Binder design against a nucleotidyltransferase domain-containing protein

The surface that the binder covers on this nucleotidyltransferase domain-containing protein has three parts. One helix presents arginines at one end, followed by aspartates and exposed aromatic rings. Beside it lies a strand with accessible backbone groups, and beyond that is a leucine-rich patch of helix and loop.

Target sequence: MPSQLDLDFARRLGDAARQRYPAERIEIRLFGSRARGDHHEHSDLDVLVLRDGEDRDTRTALLDLGWDIAYHLELPYPASLQVMSRAHFERLLALETLYARDIQEHGVVI

The starting design is a 68-residue minibinder that meets this surface with two helices.

Starting sequence: NEEIEEVIEQFKELRSRFKKKLKEIEEKYPEGSEEFEKKVEFLERFYEKNIEFLEFMLEEIEEEEEKQ

Predicted structure:
């Protein structure tokens, strides 16, 4: 189960991203051990931002936004933030990567 | 291949973002101050974790494509 801090991070990121890019269909998914429930207190926080677009500038801005939020919340553990289009995620799923399968099977949609 | 190239591009973006954020920290806080050190440490942890994840993803893509 993700912690309250994990959920707070994800909700803040989603809210800020949707406010800044209202034409995008932004979806936040938590994945990894925290989403699967086999984590410990200091396990990494793994976050996926799914979007429609693929442009570099928006991806970079979303990564920066996530960094600022993580710092503001003083996350006591490392965070991984991945930003990709739904089309890109579907290609990774078609390749049957462990990454995409774990998110599909155990990801927590925020 | 397009998937590998996409991951490589993300490595470049992370490096560029790290350098930009570090410069912003250097411009705002005195080097050696407590706030400077705290922000740099956090930036480095965040950056290193995201790099590790991209490396893992790249390895997975390369392995799966070799199977196909």
């Amino acid at each position: 189960m993700p912690s309250q801090l994990d959920l707070d991070f994800a909700r803040r990121l989603g809210d800020a991203a949707r406010q800044r890019y209202p034409a995008e269909r932004i979806e936040i998914r938590l994945f990894g051990s925290r989403a699967r429930g086999d984590h410990h207190e200091h396990s990494d926080l793994d976050v996926l931002v799914l979007r429609d677009g693929e442009d570099r500038d928006t991806r970079t801005a979303l990564l920066d936004l996530g960094w600022d939020i993580a710092y503001h919340l003083e996350l006591p553990y490392p965070a991984s933030l991945q930003v990709m289009s739904r089309a890109h995620f579907e290609r990774l799923l078609a390749l049957e990567t462990l990454y995409a399968r774990d998110i599909q099977e155990h990801g927590v949609v925020i | 291949n397009e998937e590998i190239e996409e991951v490589i591009e993300q490595f470049k973006e992370l490096r560029s973002r790290f350098k930009k954020k570090l410069k912003e920290i250097e411009e705002k806080y005195p080097e050696g101050s407590e706030e400077f050190e705290k922000k740099v440490e956090f930036l480095e942890r965040f950056y290193e974790k995201n790099i590790e994840f991209l490396e893992f993803m790249l390895e997975e893509i390369e392995e799966e494509e070799e199977k196909q």

Structures and binding changes here are a prediction model's view of each variant's interface, not measurements. Each step applies script-chosen edits to the running best, initially the starting design, and only improvements are carried forward.

Step 1. E64N alters the binder's Glu64, which rests against target Glu96 and Thr97 near the end of helix 2. Predicted binding remains comparable. The asparagine hydrogen-bonds to the backbone of target Leu95 and Glu96, apparently an even trade.

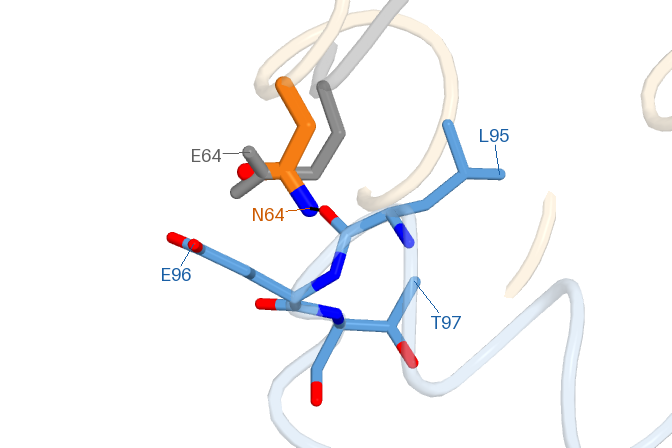
E64N beside target Leu95, Glu96 and Thr97, with the old side chain gray, the new one orange and target residues blue. Only one of the repeated predictions is pictured each time, with dashes for its possible hydrogen bonds; the text goes by what most predictions agree on, which may be fewer bonds.

Step 2. E3D shortens the binder's Glu3 in helix 1, which hydrogen-bonds to target His88 and pairs with Arg91. With this swap, the binder is expected to bind much like the running best. Aspartate keeps only the salt bridge, suggesting that the hydrogen bond is dispensable.

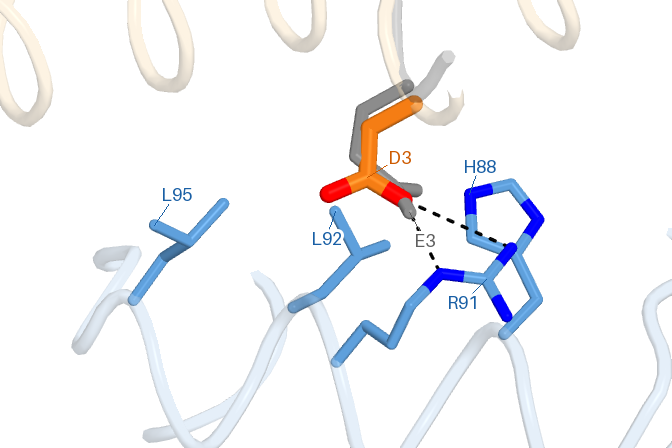
E3D near target His88, Arg91, Leu92 and Leu95.

Step 3. E6F replaces a binder glutamate touching target Arg59 and His88, while F42E replaces a ring lying against target Ala70 and Tyr71. The computed verdict is unfavorable. The variant cannot be placed reliably, so its contacts are unknown; losing either a salt bridge or aromatic packing could be responsible.

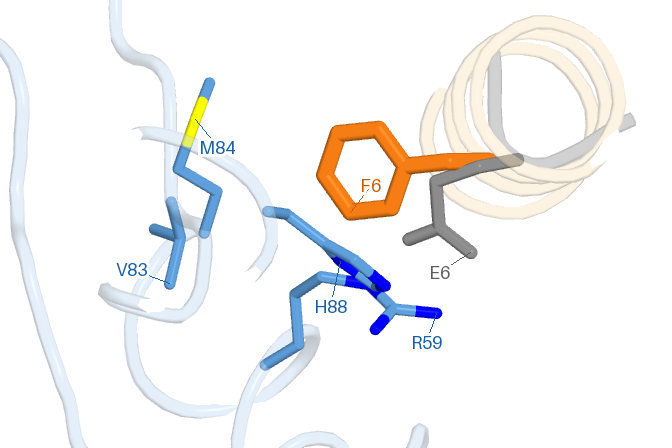
E6F with target Arg59, Val83, Met84 and His88.

Step 4. E3F, K21R and E60M change binder residues that meet, respectively, target His88 and Arg91; Asp64, Trp67 and Asp68; and Thr97 through Tyr99. Variant and running best are predicted to bind about equally. In a shifted pose, phenylalanine and arginine keep their predecessors' partners, while methionine touches target Thr97 but gives up the backbone hydrogen bonds. Gains and losses may cancel.

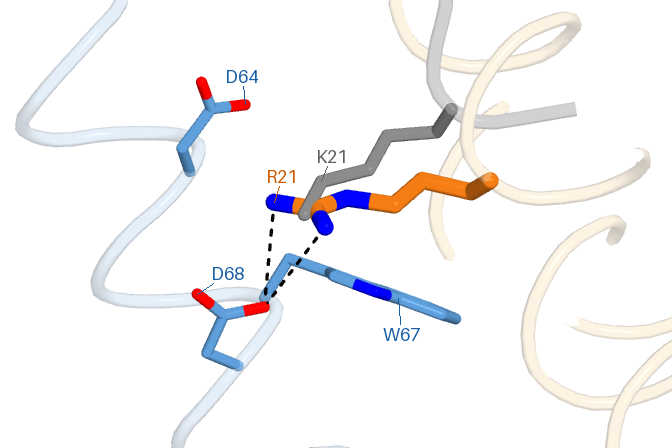
K21R with target Asp64, Trp67 and Asp68.

Step 5. F42H exchanges the binder's helix 2 ring that lies on target Ala70 and Tyr71. The modelled effect is strongly favorable, and this variant becomes the running best. Histidine settles against target Trp67, Tyr77 and Pro78 as the pose shifts, and binder Glu3 loses its contacts. A smaller, more polar ring may let the helix seat better.

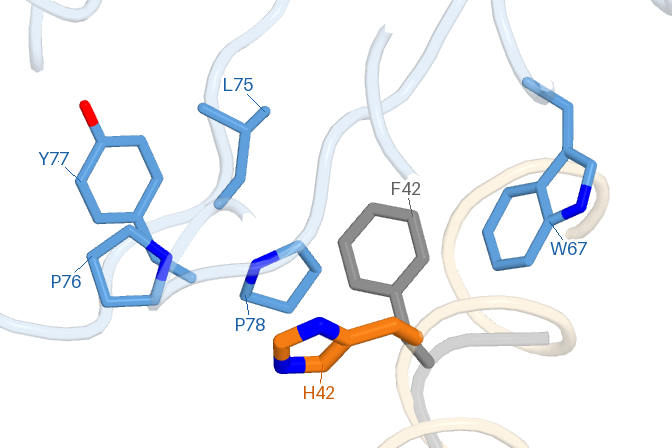
F42H near target Trp67, Tyr77 and Pro78, with the old binder superimposed on the new pose.

Step 6. Q10L, E31K and F46W come together. Binder Gln10 touches target Arg56, binder Glu31 sits in a loop without a steady partner, and binder Phe46 nestles among target Leu63, Gly66, Trp67, Ala79 and Leu81. Predicted binding deteriorates. Leucine reaches target Arg56 and Arg59 and lysine stays free, but tryptophan retains only Leu63 and Trp67. Binder Asn50 also loses its hydrogen bond to the strand, so the larger ring may fit poorly.

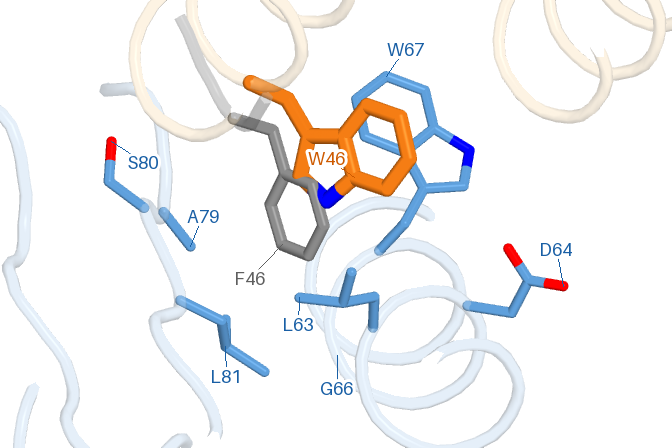
F46W among target Leu63, Gly66, Trp67, Ala79 and Leu81.

Step 7. K28F and K39D replace two binder lysines, the first grazing target Tyr71 and the second resting on it. The binder ends up far weaker in the prediction. Phenylalanine still only grazes the ring, and aspartate adds a hydrogen bond to it, so the contacts do not explain the loss. Removing positive charge near the target's acidic residues is one possibility.

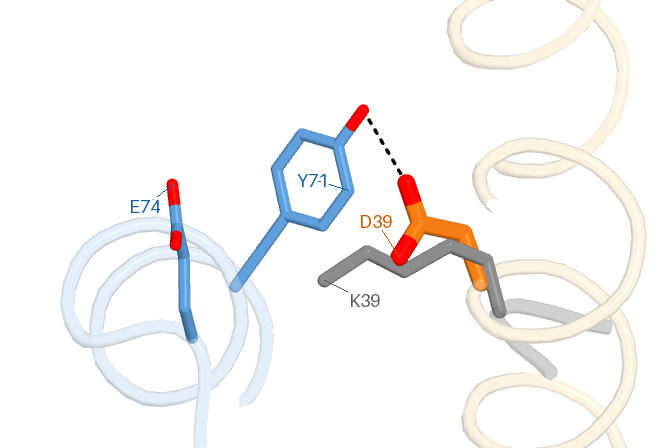
K39D with target Tyr71 and Glu74.

Step 8. E13R, F46V and K49M alter a binder glutamate on target Arg56 and Thr60, the phenylalanine between the target's helix and strand, and a lysine on target Gln82. The computed verdict is strongly unfavorable. No dependable pose emerges. Valine may underfill the ring's site, and arginine may be repelled by the target's arginines, but neither effect is isolated.

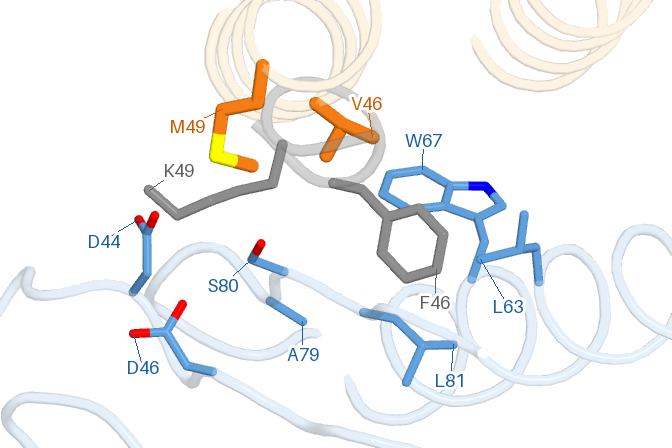
F46V and K49M overlaid on the earlier pose, near target Asp44, Leu63, Trp67 and Leu81.

Step 9. K21Y replaces the binder's Lys21, which lies along target Asp64 and Trp67 and pairs with Asp68. Against the running best, the variant is predicted to bind far more weakly. Tyrosine keeps the packing and hydrogen-bonds to Asp64, but cannot form a salt bridge. Since arginine is tolerated in step 4, positive charge probably matters here.

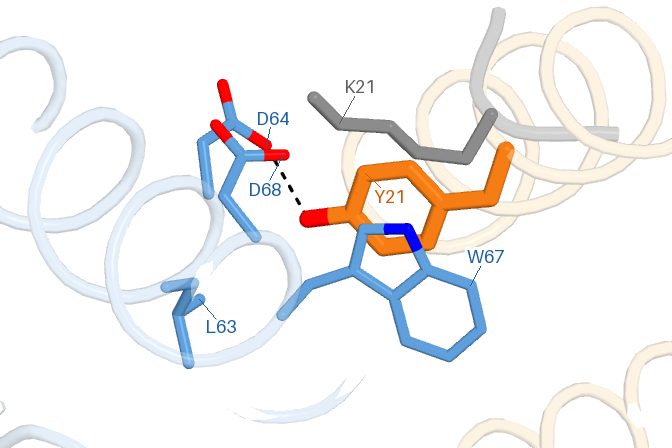
K21Y with target Leu63, Asp64, Trp67 and Asp68.

Step 10. R45Q neutralizes the binder's Arg45, which pairs with target Asp44 and leans on Pro78. The modelled effect is negligible. Glutamine preserves the proline contact, suggesting that this salt bridge contributes little.

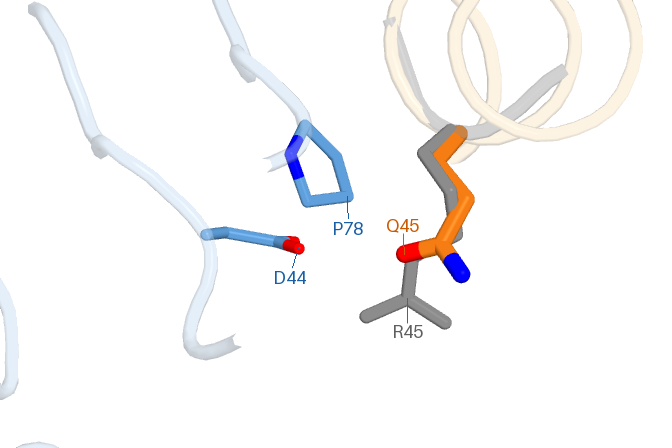
R45Q with target Asp44 and Pro78.

Step 11. Q10N shortens the binder glutamine on target Arg56, and N50L removes an amide hydrogen-bonded to the backbone of target Leu81. Predicted binding deteriorates sharply. The binder adopts a different pose, with the new asparagine unengaged and the leucine on target Pro76 and Tyr77. Leucine's side chain cannot hydrogen-bond, so an anchor to the strand may have been lost.

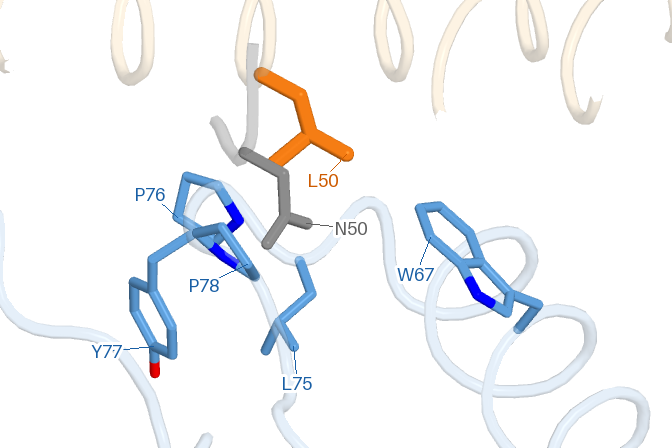
N50L near target Trp67, Pro76 and Tyr77, with the old binder superimposed on the new pose.

Step 12. E24K reverses the charge of the binder's Glu24, which sits near the similarly charged target Asp68. After this swap, the binder is expected to perform like the running best. Lysine merely brushes target Tyr71 and gains no salt bridge; the original repulsion is probably mild.

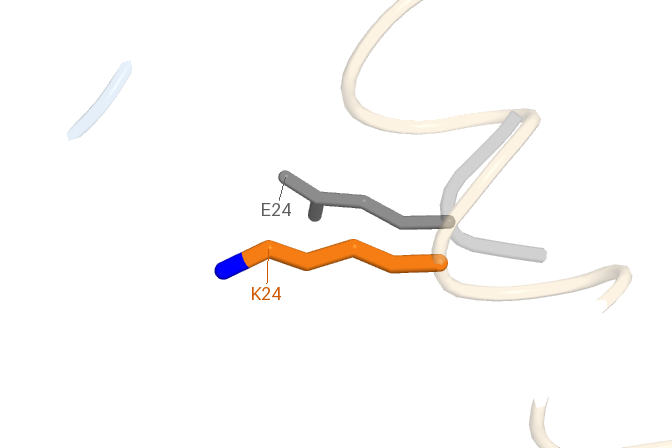
E24K, with no target residue near enough to be drawn.

Step 13. E6D, E13R and F46Q change two binder glutamates that contact target Arg56, along with the ring spanning target Leu63, Trp67 and Leu81. The computed verdict is strongly unfavorable. In a shifted pose, aspartate pairs with target Arg56 and Arg59, arginine touches Thr60, and glutamine keeps only Trp67 and Ala79. As in step 8, losing the ring and reversing the charge are both plausible causes.

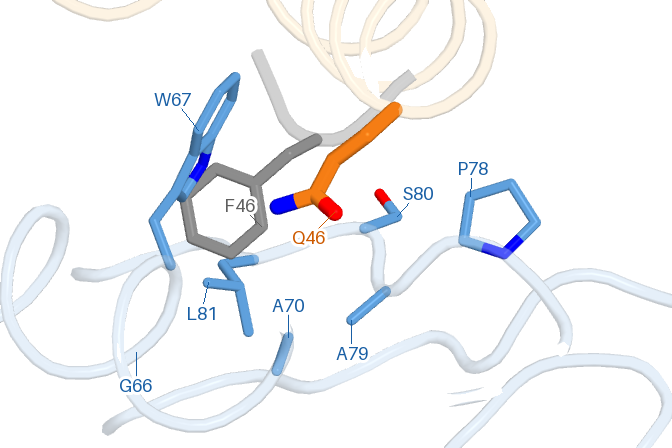
F46Q with target Gly66, Trp67, Ala79 and Leu81.

Step 14. I25E, F46Y and N50Q alter a binder isoleucine skimming target Trp67 and Tyr71, the same central ring, and the asparagine bonded to target Leu81. The variant is predicted to bind far more weakly than the running best. Glutamate meets target Tyr71, tyrosine hydrogen-bonds to the backbone of Leu63 and Trp67, and glutamine keeps the Leu81 bond while touching Leu63. These contacts leave the loss unexplained, though burying extra polar groups may be costly.

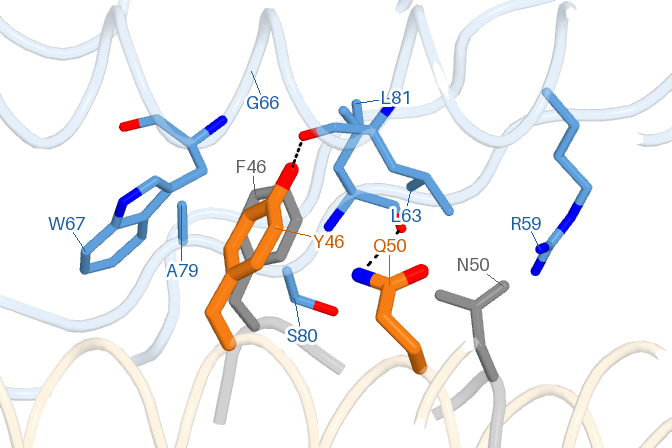
F46Y and N50Q with target Leu63, Trp67, Ala79 and Leu81.

Step 15. K39R and L43N change neighbors on binder helix 2 that rest on target Tyr71 and Trp67, respectively. The modelled effect is favorable, and both edits join the running best. Arginine spans both rings and hydrogen-bonds to Tyr71, while asparagine packs against Trp67 and hydrogen-bonds to it. Both rings carry polar groups, which may explain their taste for such partners, although the pose also shifts and neither edit is tested alone.

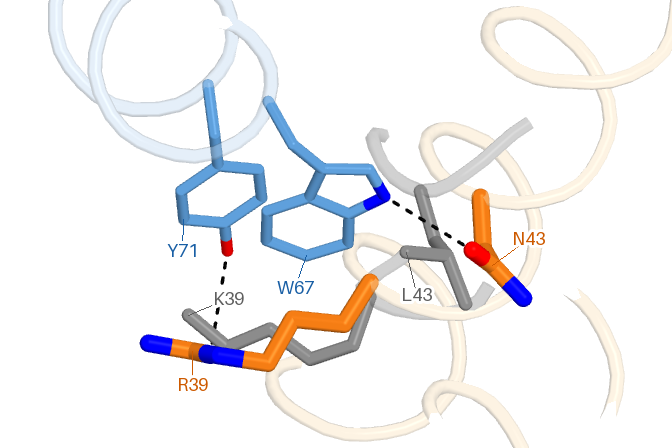
K39R and L43N beside target Trp67 and Tyr71, with the old binder superimposed on the new pose.

Step 16. E3L, E60D and E64Q replace three binder glutamates, the first again on target His88 and Arg91, the second on Leu98 and Tyr99, and the third on Glu96 and Thr97. Predicted binding improves, and all three are carried forward. Leucine meets target Leu92, aspartate preserves the backbone hydrogen bonds to Leu98 and Tyr99, and glutamine adds Leu95. More nonpolar contact and less negative charge near target Glu96 may both help.

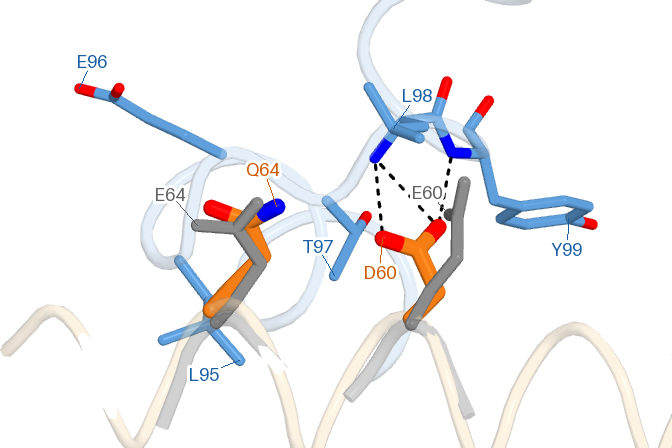
E60D and Q64's parent edit, E64Q, beside target Leu95 through Tyr99.

Step 17. K49V, F56R and I61V alter a binder lysine paired with target Asp44, a phenylalanine just reaching target Tyr99, and an isoleucine on target Leu92 and Leu95. The computed verdict is neutral. Binder Val49 still touches target Asp44 and Pro78, the arginine finds no steady partner, and binder Val61 keeps target Leu95. The lost contacts appear to be secondary.

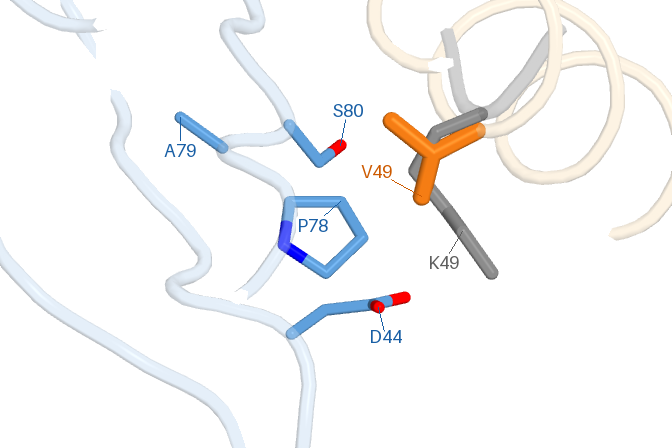
K49V with target Asp44, Pro78, Ala79 and Ser80.

Step 18. N43Q lengthens the binder asparagine that hydrogen-bonds to target Trp67. With this swap, the binder is predicted to be far weaker. Glutamine touches the ring without the hydrogen bond, and binder Lys21 and Tyr47 lose their contacts with it. One extra methylene probably misplaces the amide and disturbs the surrounding packing.

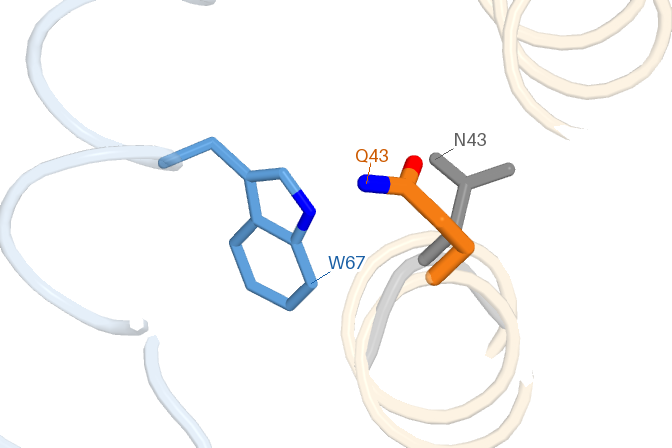
N43Q beside target Trp67.

Step 19. E2K, D60L and E65L remove binder carboxylates that, respectively, pair with target Arg91, bond to the backbone of Leu98 and Tyr99, and rest on Leu95. The variant is predicted to bind more weakly than the running best. Lysine has no steady partner, binder Leu60 only grazes target Tyr99, and binder Leu65 stays on target Leu95. Lost polar contacts may add up, though step 4 tolerates losing the same backbone bonds.

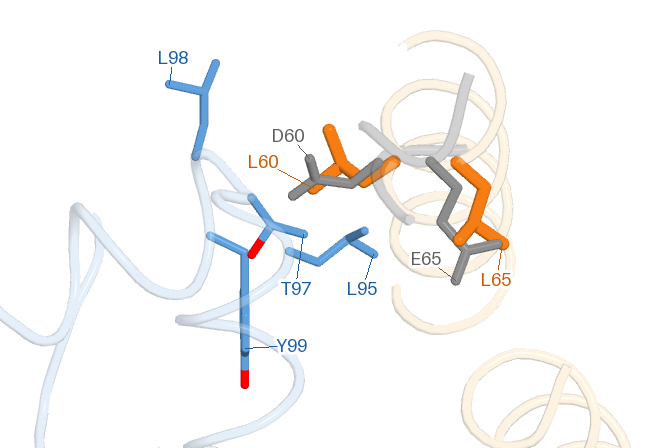
D60L and E65L with target Leu95, Thr97, Leu98 and Tyr99.

The overall best is the design from step 16, carrying E3L, K39R, F42H, L43N, E60D and E64Q. It is predicted to bind far better than the starting design, with a confidently modelled interface.

Final sequence: NELIEEVIEQFKELRSRFKKKLKEIEEKYPEGSEEFEKRVEHNERFYEKNIEFLEFMLEDIEEQEEKQ

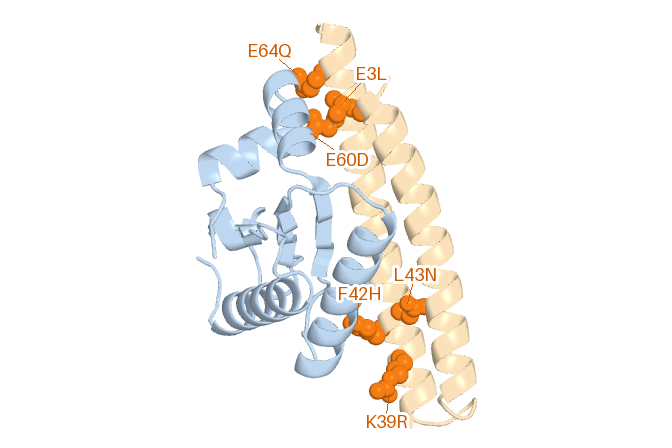
The final complex, with the target pale blue, the binder pale orange and side chains that differ from the start as orange spheres.

The predictions favor a binder built around target Trp67, Tyr71 and the neighboring strand. On the binder, histidine at 42 is the one isolated gain, and arginine at 39 with asparagine at 43 adds packing and hydrogen bonding. Phenylalanine at 46 and asparagine at 50 appear worth keeping: every variant that replaces either fares worse, though always alongside other edits. Position 21 favors a positive side chain near the target's aspartates, even though its salt bridge is absent from the final model. At the leucine-rich patch, binder Leu3, Asp60 and Gln64 are favored as a group, while positions 24, 45, 49, 56 and 61 tolerate some change.

The clearest things to avoid are tyrosine at 21 and glutamine at 43. Combined edits also caution against acidic side chains at 39 or 42, and against arginine at 13, which faces the target's own arginines.